# Fitting a nanobody to an S1 RNA binding domain-containing protein

A loop phenylalanine, its ring available for nonpolar packing, marked this site on an S1 RNA binding domain-containing protein from Actinomycetes. Every structure and binding outcome described here came from computation, not experiment.

Target sequence: MDEYAWPAGPEVPEPEAVRRSWAETVVALPVGSHVGGEVIGRQRFGVFIRVEGISNAVALAEITAMPRGMELPPLGAHVEGTVIDHAHHNHQVKIRLPV

Starting nanobody: EVQLVESGGRLVRTGGSLRLSCAASGSTSGIDSLGWFRQAPGKEREVVALINNGDKSTWHADFVKGRFTISRDNAKNTVYLQMNSLKPEDTAVYYCAANDFYTYKDYWGQGTQVTVSS

This is the structural model for those sequences.
Amino acid sequence: MDEYAWPAGPEVPEPEAVRRSWAETVVALPVGSHVGGEVIGRQRFGVFIRVEGISNAVALAEITAMPRGMELPPLGAHVEGTVIDHAHHNHQVKIRLPV
Amino acid sequence: EVQLVESGGRLVRTGGSLRLSCAASGSTSGIDSLGWFRQAPGKEREVVALINNGDKSTWHADFVKGRFTISRDNAKNTVYLQMNSLKPEDTAVYYCAANDFYTYKDYWGQGTQVTVSS
């Protein structure tokens, strides 16, 4: 339940595939758009999300983008949020989780 | 590779202040998050404060809110933790950490001991 792990396993998009699809991901997920997915990585600084409906897209919800006092969602949980930024250097979509 | 070296930990009295430093060197351009963690004897390591390398936003754990402040000096590639109103429960080894979200890797310093006496 409270396990910490970097994204790993067959359902995690390969970093190179994420990079190759990045331009398409940015177009599909503009800032302000809604996004949902499954937690595939959980660290003390936030959670990594496999974006549903978009191949080879990874989102990150940092603890700074969560309601104060909210516990980090567990591995495998479904989460929904809003795109707040595009991290071009690592090809990840930054999202905020709602209250 | 990233190397992190903490300094500044020492013995202080309750109510005192202390500033910790973390010097980062190596291939730091890929680091997404820098921060301070602590571990007291018999407890799990816990996040104290974080600073995002991109947008410079900061986060502080509720148990240190209003007492500790994370900051950084980009020119010196150094992150600081200003610790005020120290309490005995703040006694721990404080670690600096850097996280690379692209390679899914973290880097840790050796730790610096902070002891708060009554």

Numbering ran sequentially along each chain, not by an antibody scheme. The nanobody's third binding loop, CDR3, lay against target Phe45, Trp6 and Phe48. CDR1 hydrogen-bonded to target His89 and Asn90, CDR2 met target Glu62 through Thr64, and the framework reached target Arg44 and Arg68. Each design was made from, and compared with, the current lead, initially the starting nanobody.

## CDR3 and the flanking loops

The first design changed aspartate 32 to threonine and tyrosine 104 to valine. Asp32 had hydrogen-bonded to target His89 and Asn90, while Tyr104 lay against target Trp6, Pro7 and Phe48, with a backbone hydrogen bond to that tryptophan. The design ranked lower. It had no reliable pose, possibly because it lost a good hydrogen-bond acceptor, a broad ring, or both.

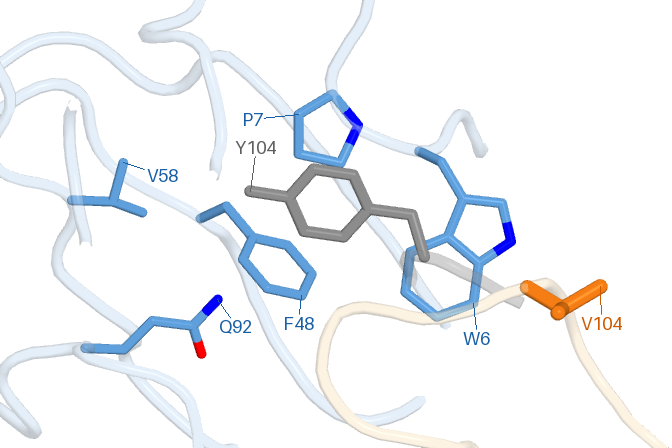
Tyrosine 104 to valine, overlaid on the earlier pose near target Trp6, Pro7 and Phe48, with the old side chain gray, the new one orange and target residues blue. Throughout, dashed lines are the polar contacts of just the one model drawn; a bond that most other predictions lack is treated as absent in the text.

Tryptophan 59 to isoleucine came with phenylalanine 101 to valine. Trp59 in CDR2 had covered target Ile63 and Thr64; Phe101 in CDR3 touched target Phe45, Phe48 and Leu60 and made a backbone hydrogen bond to target Gln92. The modelled interface deteriorated. Placement became uncertain, perhaps because small branched side chains cover less surface than rings.

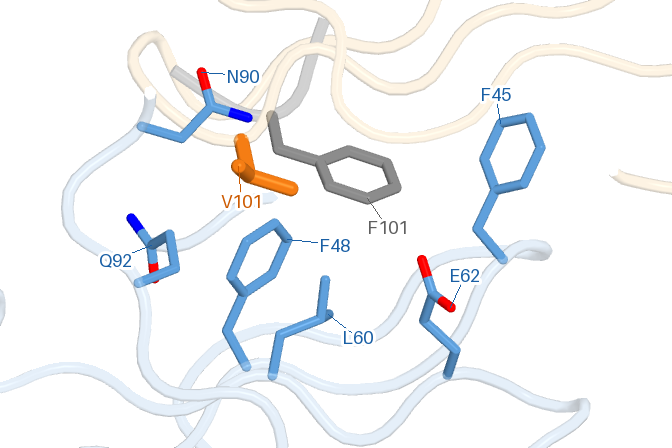
Phenylalanine 101 to valine, beside target Phe45, Phe48 and Leu60.

Another design combined phenylalanine 101 to leucine, in that same nonpolar patch, with aspartate 106 to alanine, where CDR3 rested on target Trp6. It ranked lower and gave no dependable pose. Leucine kept the hydrophobic character but not the flat shape, though either replacement could have been responsible.

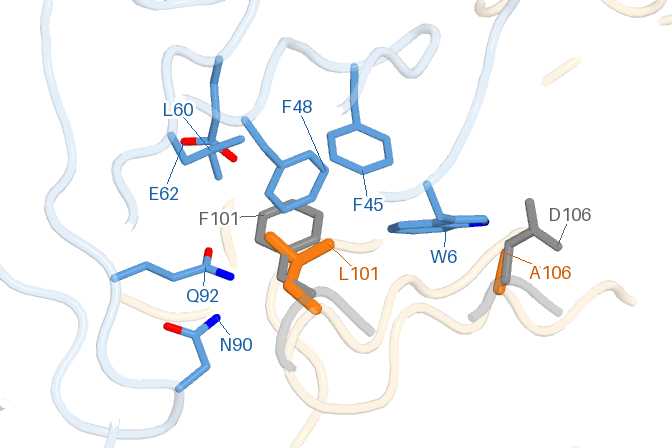
Phenylalanine 101 to leucine and aspartate 106 to alanine, near target Trp6, Phe45 and Leu60.

Asparagine 99 to threonine and tyrosine 102 to histidine altered CDR3 residues that had touched target Phe45 and Asn90, respectively. This pair fell below the current lead. With the nanobody's position unresolved, no contacts could explain why.

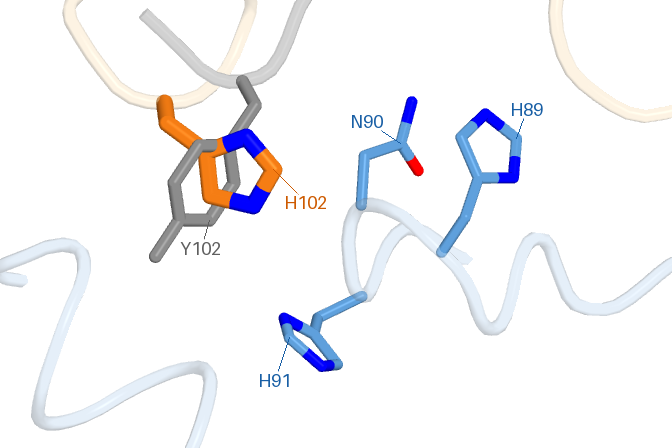
Tyrosine 102 to histidine, beside target His89, Asn90 and His91.

Tyrosine 104 to arginine and aspartate 106 to alanine both changed neighbours of target Trp6. The modelled interface deteriorated, leaving no trustworthy pose. A flexible, charged arginine may have suited the nonpolar rings poorly, but its effect was not isolated.

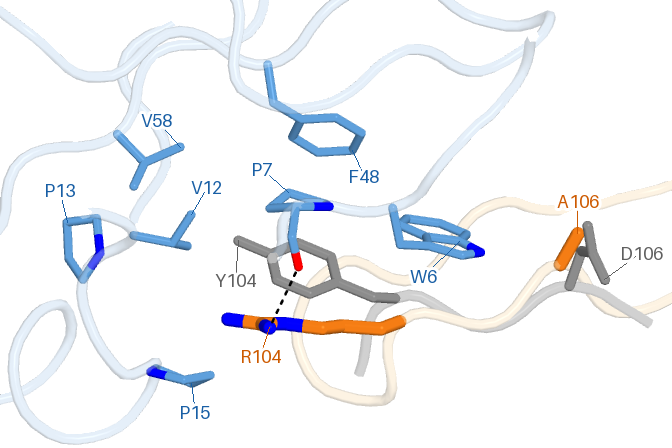
Tyrosine 104 to arginine and aspartate 106 to alanine, near target Trp6, Pro7 and Phe48.

## The CDR2 edge and the patch around target Trp6

Serine 57 to glutamine lengthened a CDR2 residue with no consistent target contact. The design ranked lower and could not be placed reliably, a result the contacts did not explain.

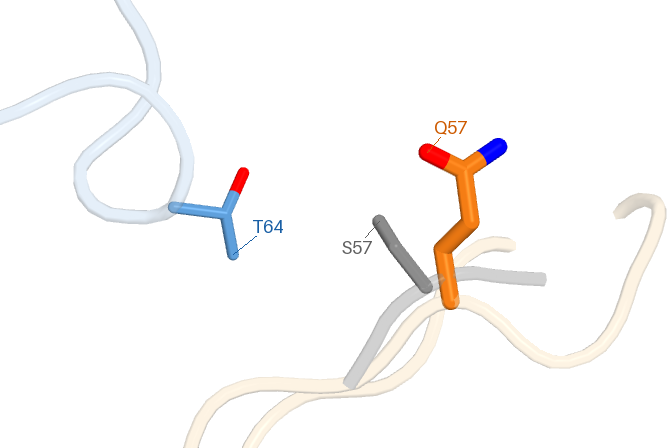
Serine 57 to glutamine, overlaid on the earlier pose near target Thr64.

Lysine 105 to methionine was paired with aspartate 106 to valine. Lys105 had only grazed target Trp6, whereas Asp106 sat against it. The pair ranked lower, with no clear binding arrangement. Adding nonpolar side chains near a tryptophan was apparently not enough.

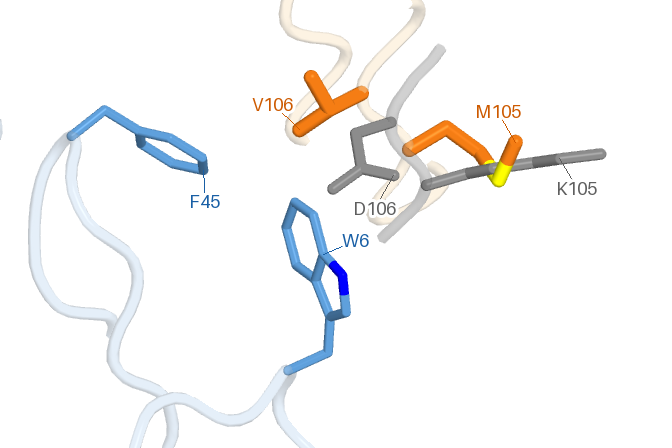
Lysine 105 to methionine and aspartate 106 to valine, near target Trp6 and Phe45.

Tyrosine 104 to phenylalanine removed just the hydroxyl from the ring facing target Trp6, Pro7 and Phe48. The modelled interface deteriorated and the pose became uncertain. The hydroxyl may have mattered, or the starting pose may have been easily unsettled.

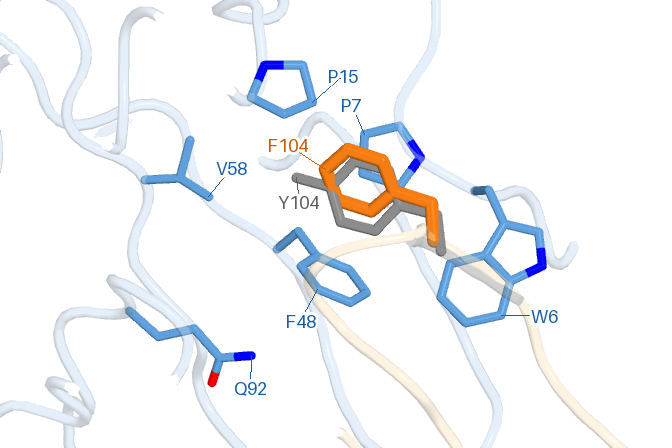
Tyrosine 104 to phenylalanine, beside target Trp6, Pro7 and Phe48.

On its own, lysine 105 to methionine removed a charge at the fringe of target Trp6. This design ranked lower. No reliable pose emerged, and so faint an original contact offered little explanation.

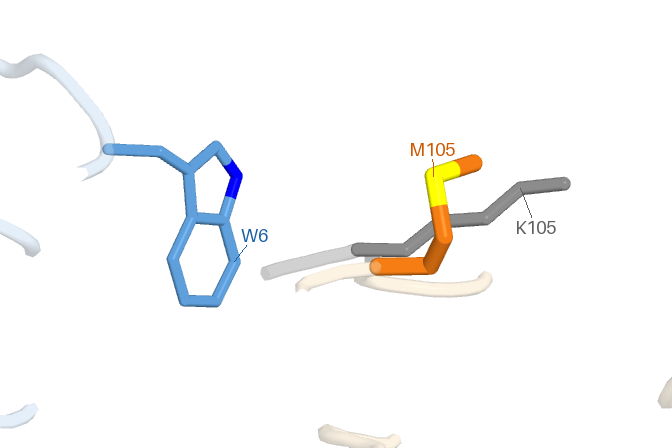
Lysine 105 to methionine, overlaid on the earlier pose near target Trp6.

Asparagine 99 to isoleucine, against target Phe45, accompanied tyrosine 104 to phenylalanine, against target Trp6, Pro7 and Phe48. The design ranked below the current lead and lacked a settled pose. Phe104 had done the same alone, so this said little about Ile99.

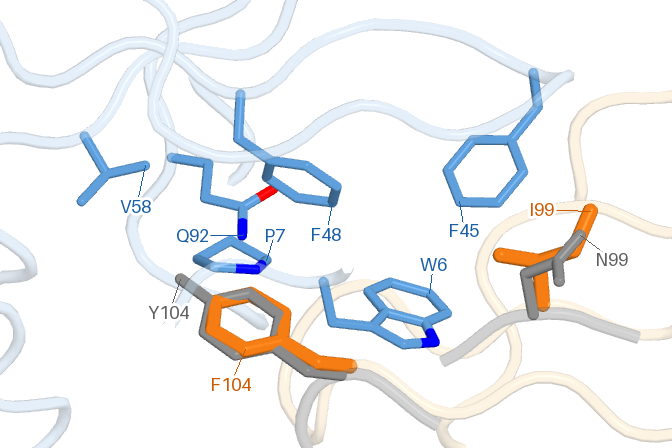
Asparagine 99 to isoleucine and tyrosine 104 to phenylalanine, near target Trp6, Phe45 and Phe48.

## The polar side around target Asn90 and Glu62

Tyrosine 102 to glycine removed a CDR3 side chain that had leaned on target Asn90. The modelled interface improved greatly, and this design became the current lead. Gly102 only brushed target Asn90 and Gln92. Nanobody Phe101 gained contact with target Glu62, while nanobody Tyr104 lost its backbone hydrogen bond to target Trp6. Less bulk or more backbone freedom probably let the loop settle differently.

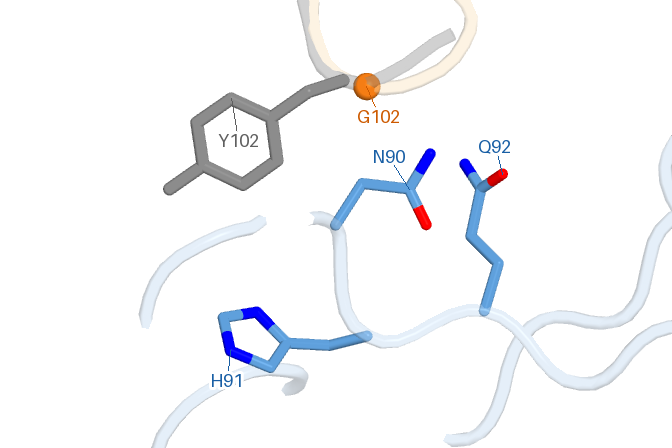
Tyrosine 102 to glycine, beside target Asn90, His91 and Gln92.

With Gly102 carried forward, serine 33 to arginine enlarged a CDR1 residue that had scarcely reached target Phe45. The design ranked lower. Arg33 formed a salt bridge with target Glu62, but nanobody Asn52 lost its hydrogen bond to that glutamate, and nanobody Asp55 lost a salt bridge with target Lys94. The new pairing seemingly cost more than it supplied.

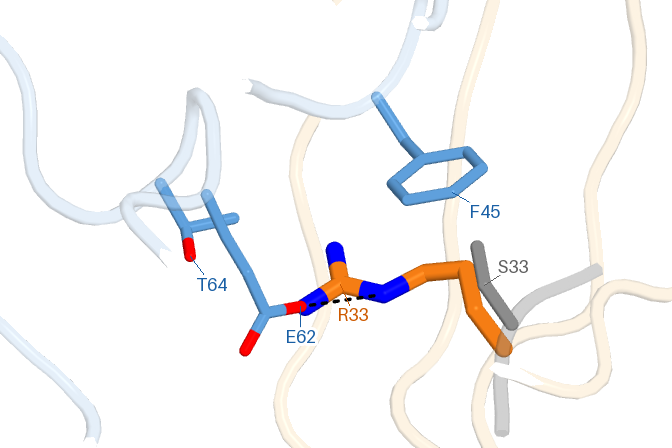
Serine 33 to arginine, near target Phe45, Glu62 and Thr64.

## The rings of target Trp6 and Phe45

Threonine 58 to asparagine changed a CDR2 residue that skimmed target Thr64, and aspartate 106 to leucine changed one resting on target Trp6. The modelled interface deteriorated sharply. Both new residues kept those contacts, but the bridge from nanobody Asp55 to target Lys94 disappeared. That loss did not clearly account for so large a drop, and neither replacement was tested alone.

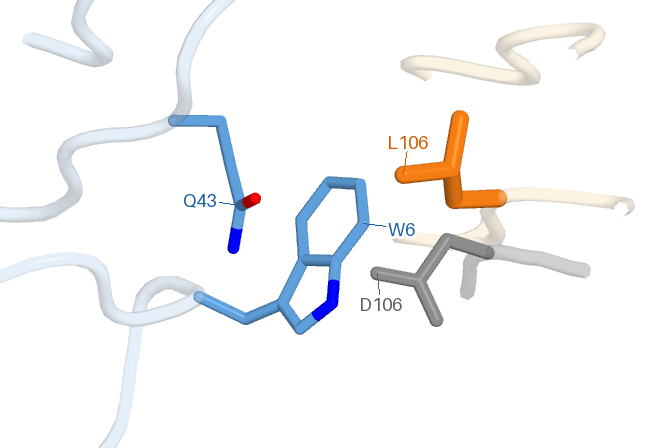
Aspartate 106 to leucine, beside target Trp6 and Gln43.

Threonine 28 to leucine came with asparagine 99 to isoleucine. Thr28 in CDR1 had no lasting target contact, while Asn99 lay against target Phe45. Ranking higher, this design became the current lead. Leu28 made no regular contact either, but Ile99 touched both target Trp6 and Phe45. Nanobody Leu50, Asn52 and Asp55 lost their respective interactions with target Phe45, Glu62 and Lys94. A hydrophobic side chain against aromatic rings plausibly outweighed those losses, although Leu28 could also have contributed.

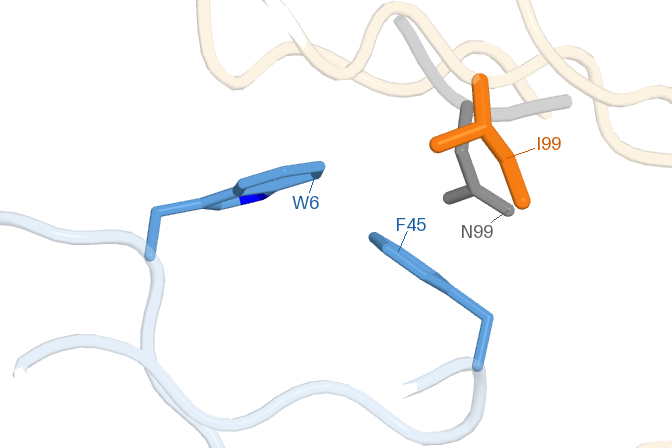
Asparagine 99 to isoleucine, beside target Trp6 and Phe45.

## From target Glu62 across to Pro7

The next design changed serine 33 to arginine and threonine 103 to alanine; neither old residue consistently touched the target in the current lead. The modelled interface improved, and both replacements were carried forward. Arg33 formed a salt bridge with target Glu62, despite lying near the positive charge of target Lys94, while Ala103 stayed out of regular contact. The nanobody's Asn52 and Asp55 interactions were already gone, so arginine perhaps had less to displace this time. A contribution from Ala103 could not be excluded.

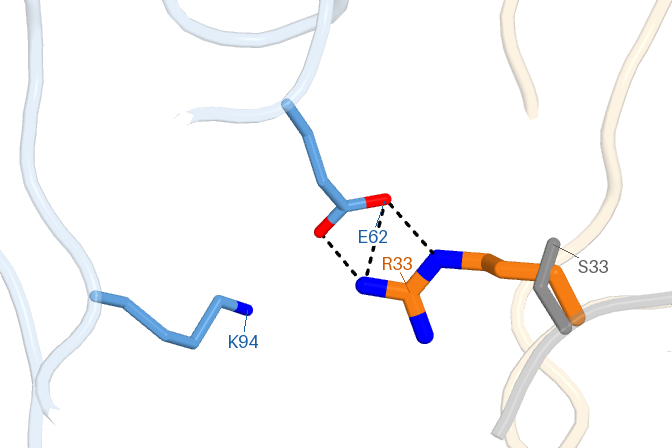
Serine 33 to arginine, near target Glu62 and Lys94.

Tyrosine 104 to histidine swapped the ring lying against target Trp6, Pro7 and Phe48. The design ranked lower. His104 kept those partners, while nanobody Asp62 lost its packing against target Arg68. A smaller, more polar ring probably matched the patch less well, consistent with a preference for tyrosine's particular size and chemistry.

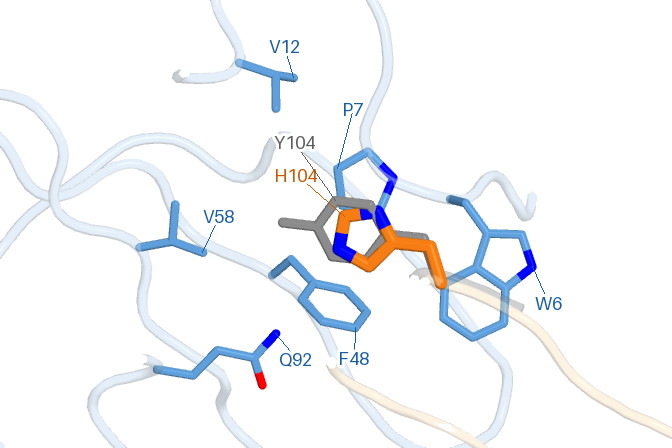
Tyrosine 104 to histidine, beside target Trp6, Pro7 and Phe48.

## The whole interface

The best design carried threonine 28 to leucine, serine 33 to arginine, asparagine 99 to isoleucine, tyrosine 102 to glycine and threonine 103 to alanine. It ranked far higher than the start, with a confidently predicted interface.

Final nanobody: EVQLVESGGRLVRTGGSLRLSCAASGSLSGIDRLGWFRQAPGKEREVVALINNGDKSTWHADFVKGRFTISRDNAKNTVYLQMNSLKPEDTAVYYCAAIDFGAYKDYWGQGTQVTVSS

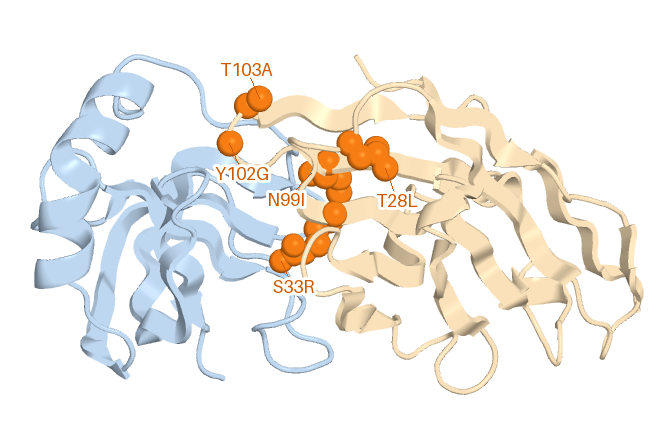
The final complex, with the target pale blue, the nanobody pale orange and side chains that differ from the start as orange spheres.

The predictions favored a hydrophobic CDR3 core: Phe101 against target Phe45, Leu60 and Glu62, Tyr104 against target Trp6, Pro7 and Phe48, and Ile99 against target Phe45, though the isoleucine was never tested alone. Glycine at nanobody position 102 had the clearest support of any replacement.

Around that core, the favored model placed nanobody Trp59 over target Ile63 and Thr64, and nanobody Phe37 and Arg45 against target Arg44. Polar groups found matching partners: nanobody Asp32 with target His89, nanobody Asp62 with target Arg68, and nanobody Arg33 with target Glu62, a pairing whose value seemed to depend on context.

The predictions argued against restoring tyrosine at nanobody position 102 or replacing Tyr104, even with another ring. Every design that shrank the nanobody's Phe101 or made its Asp106 nonpolar also ranked lower, although each carried a second replacement.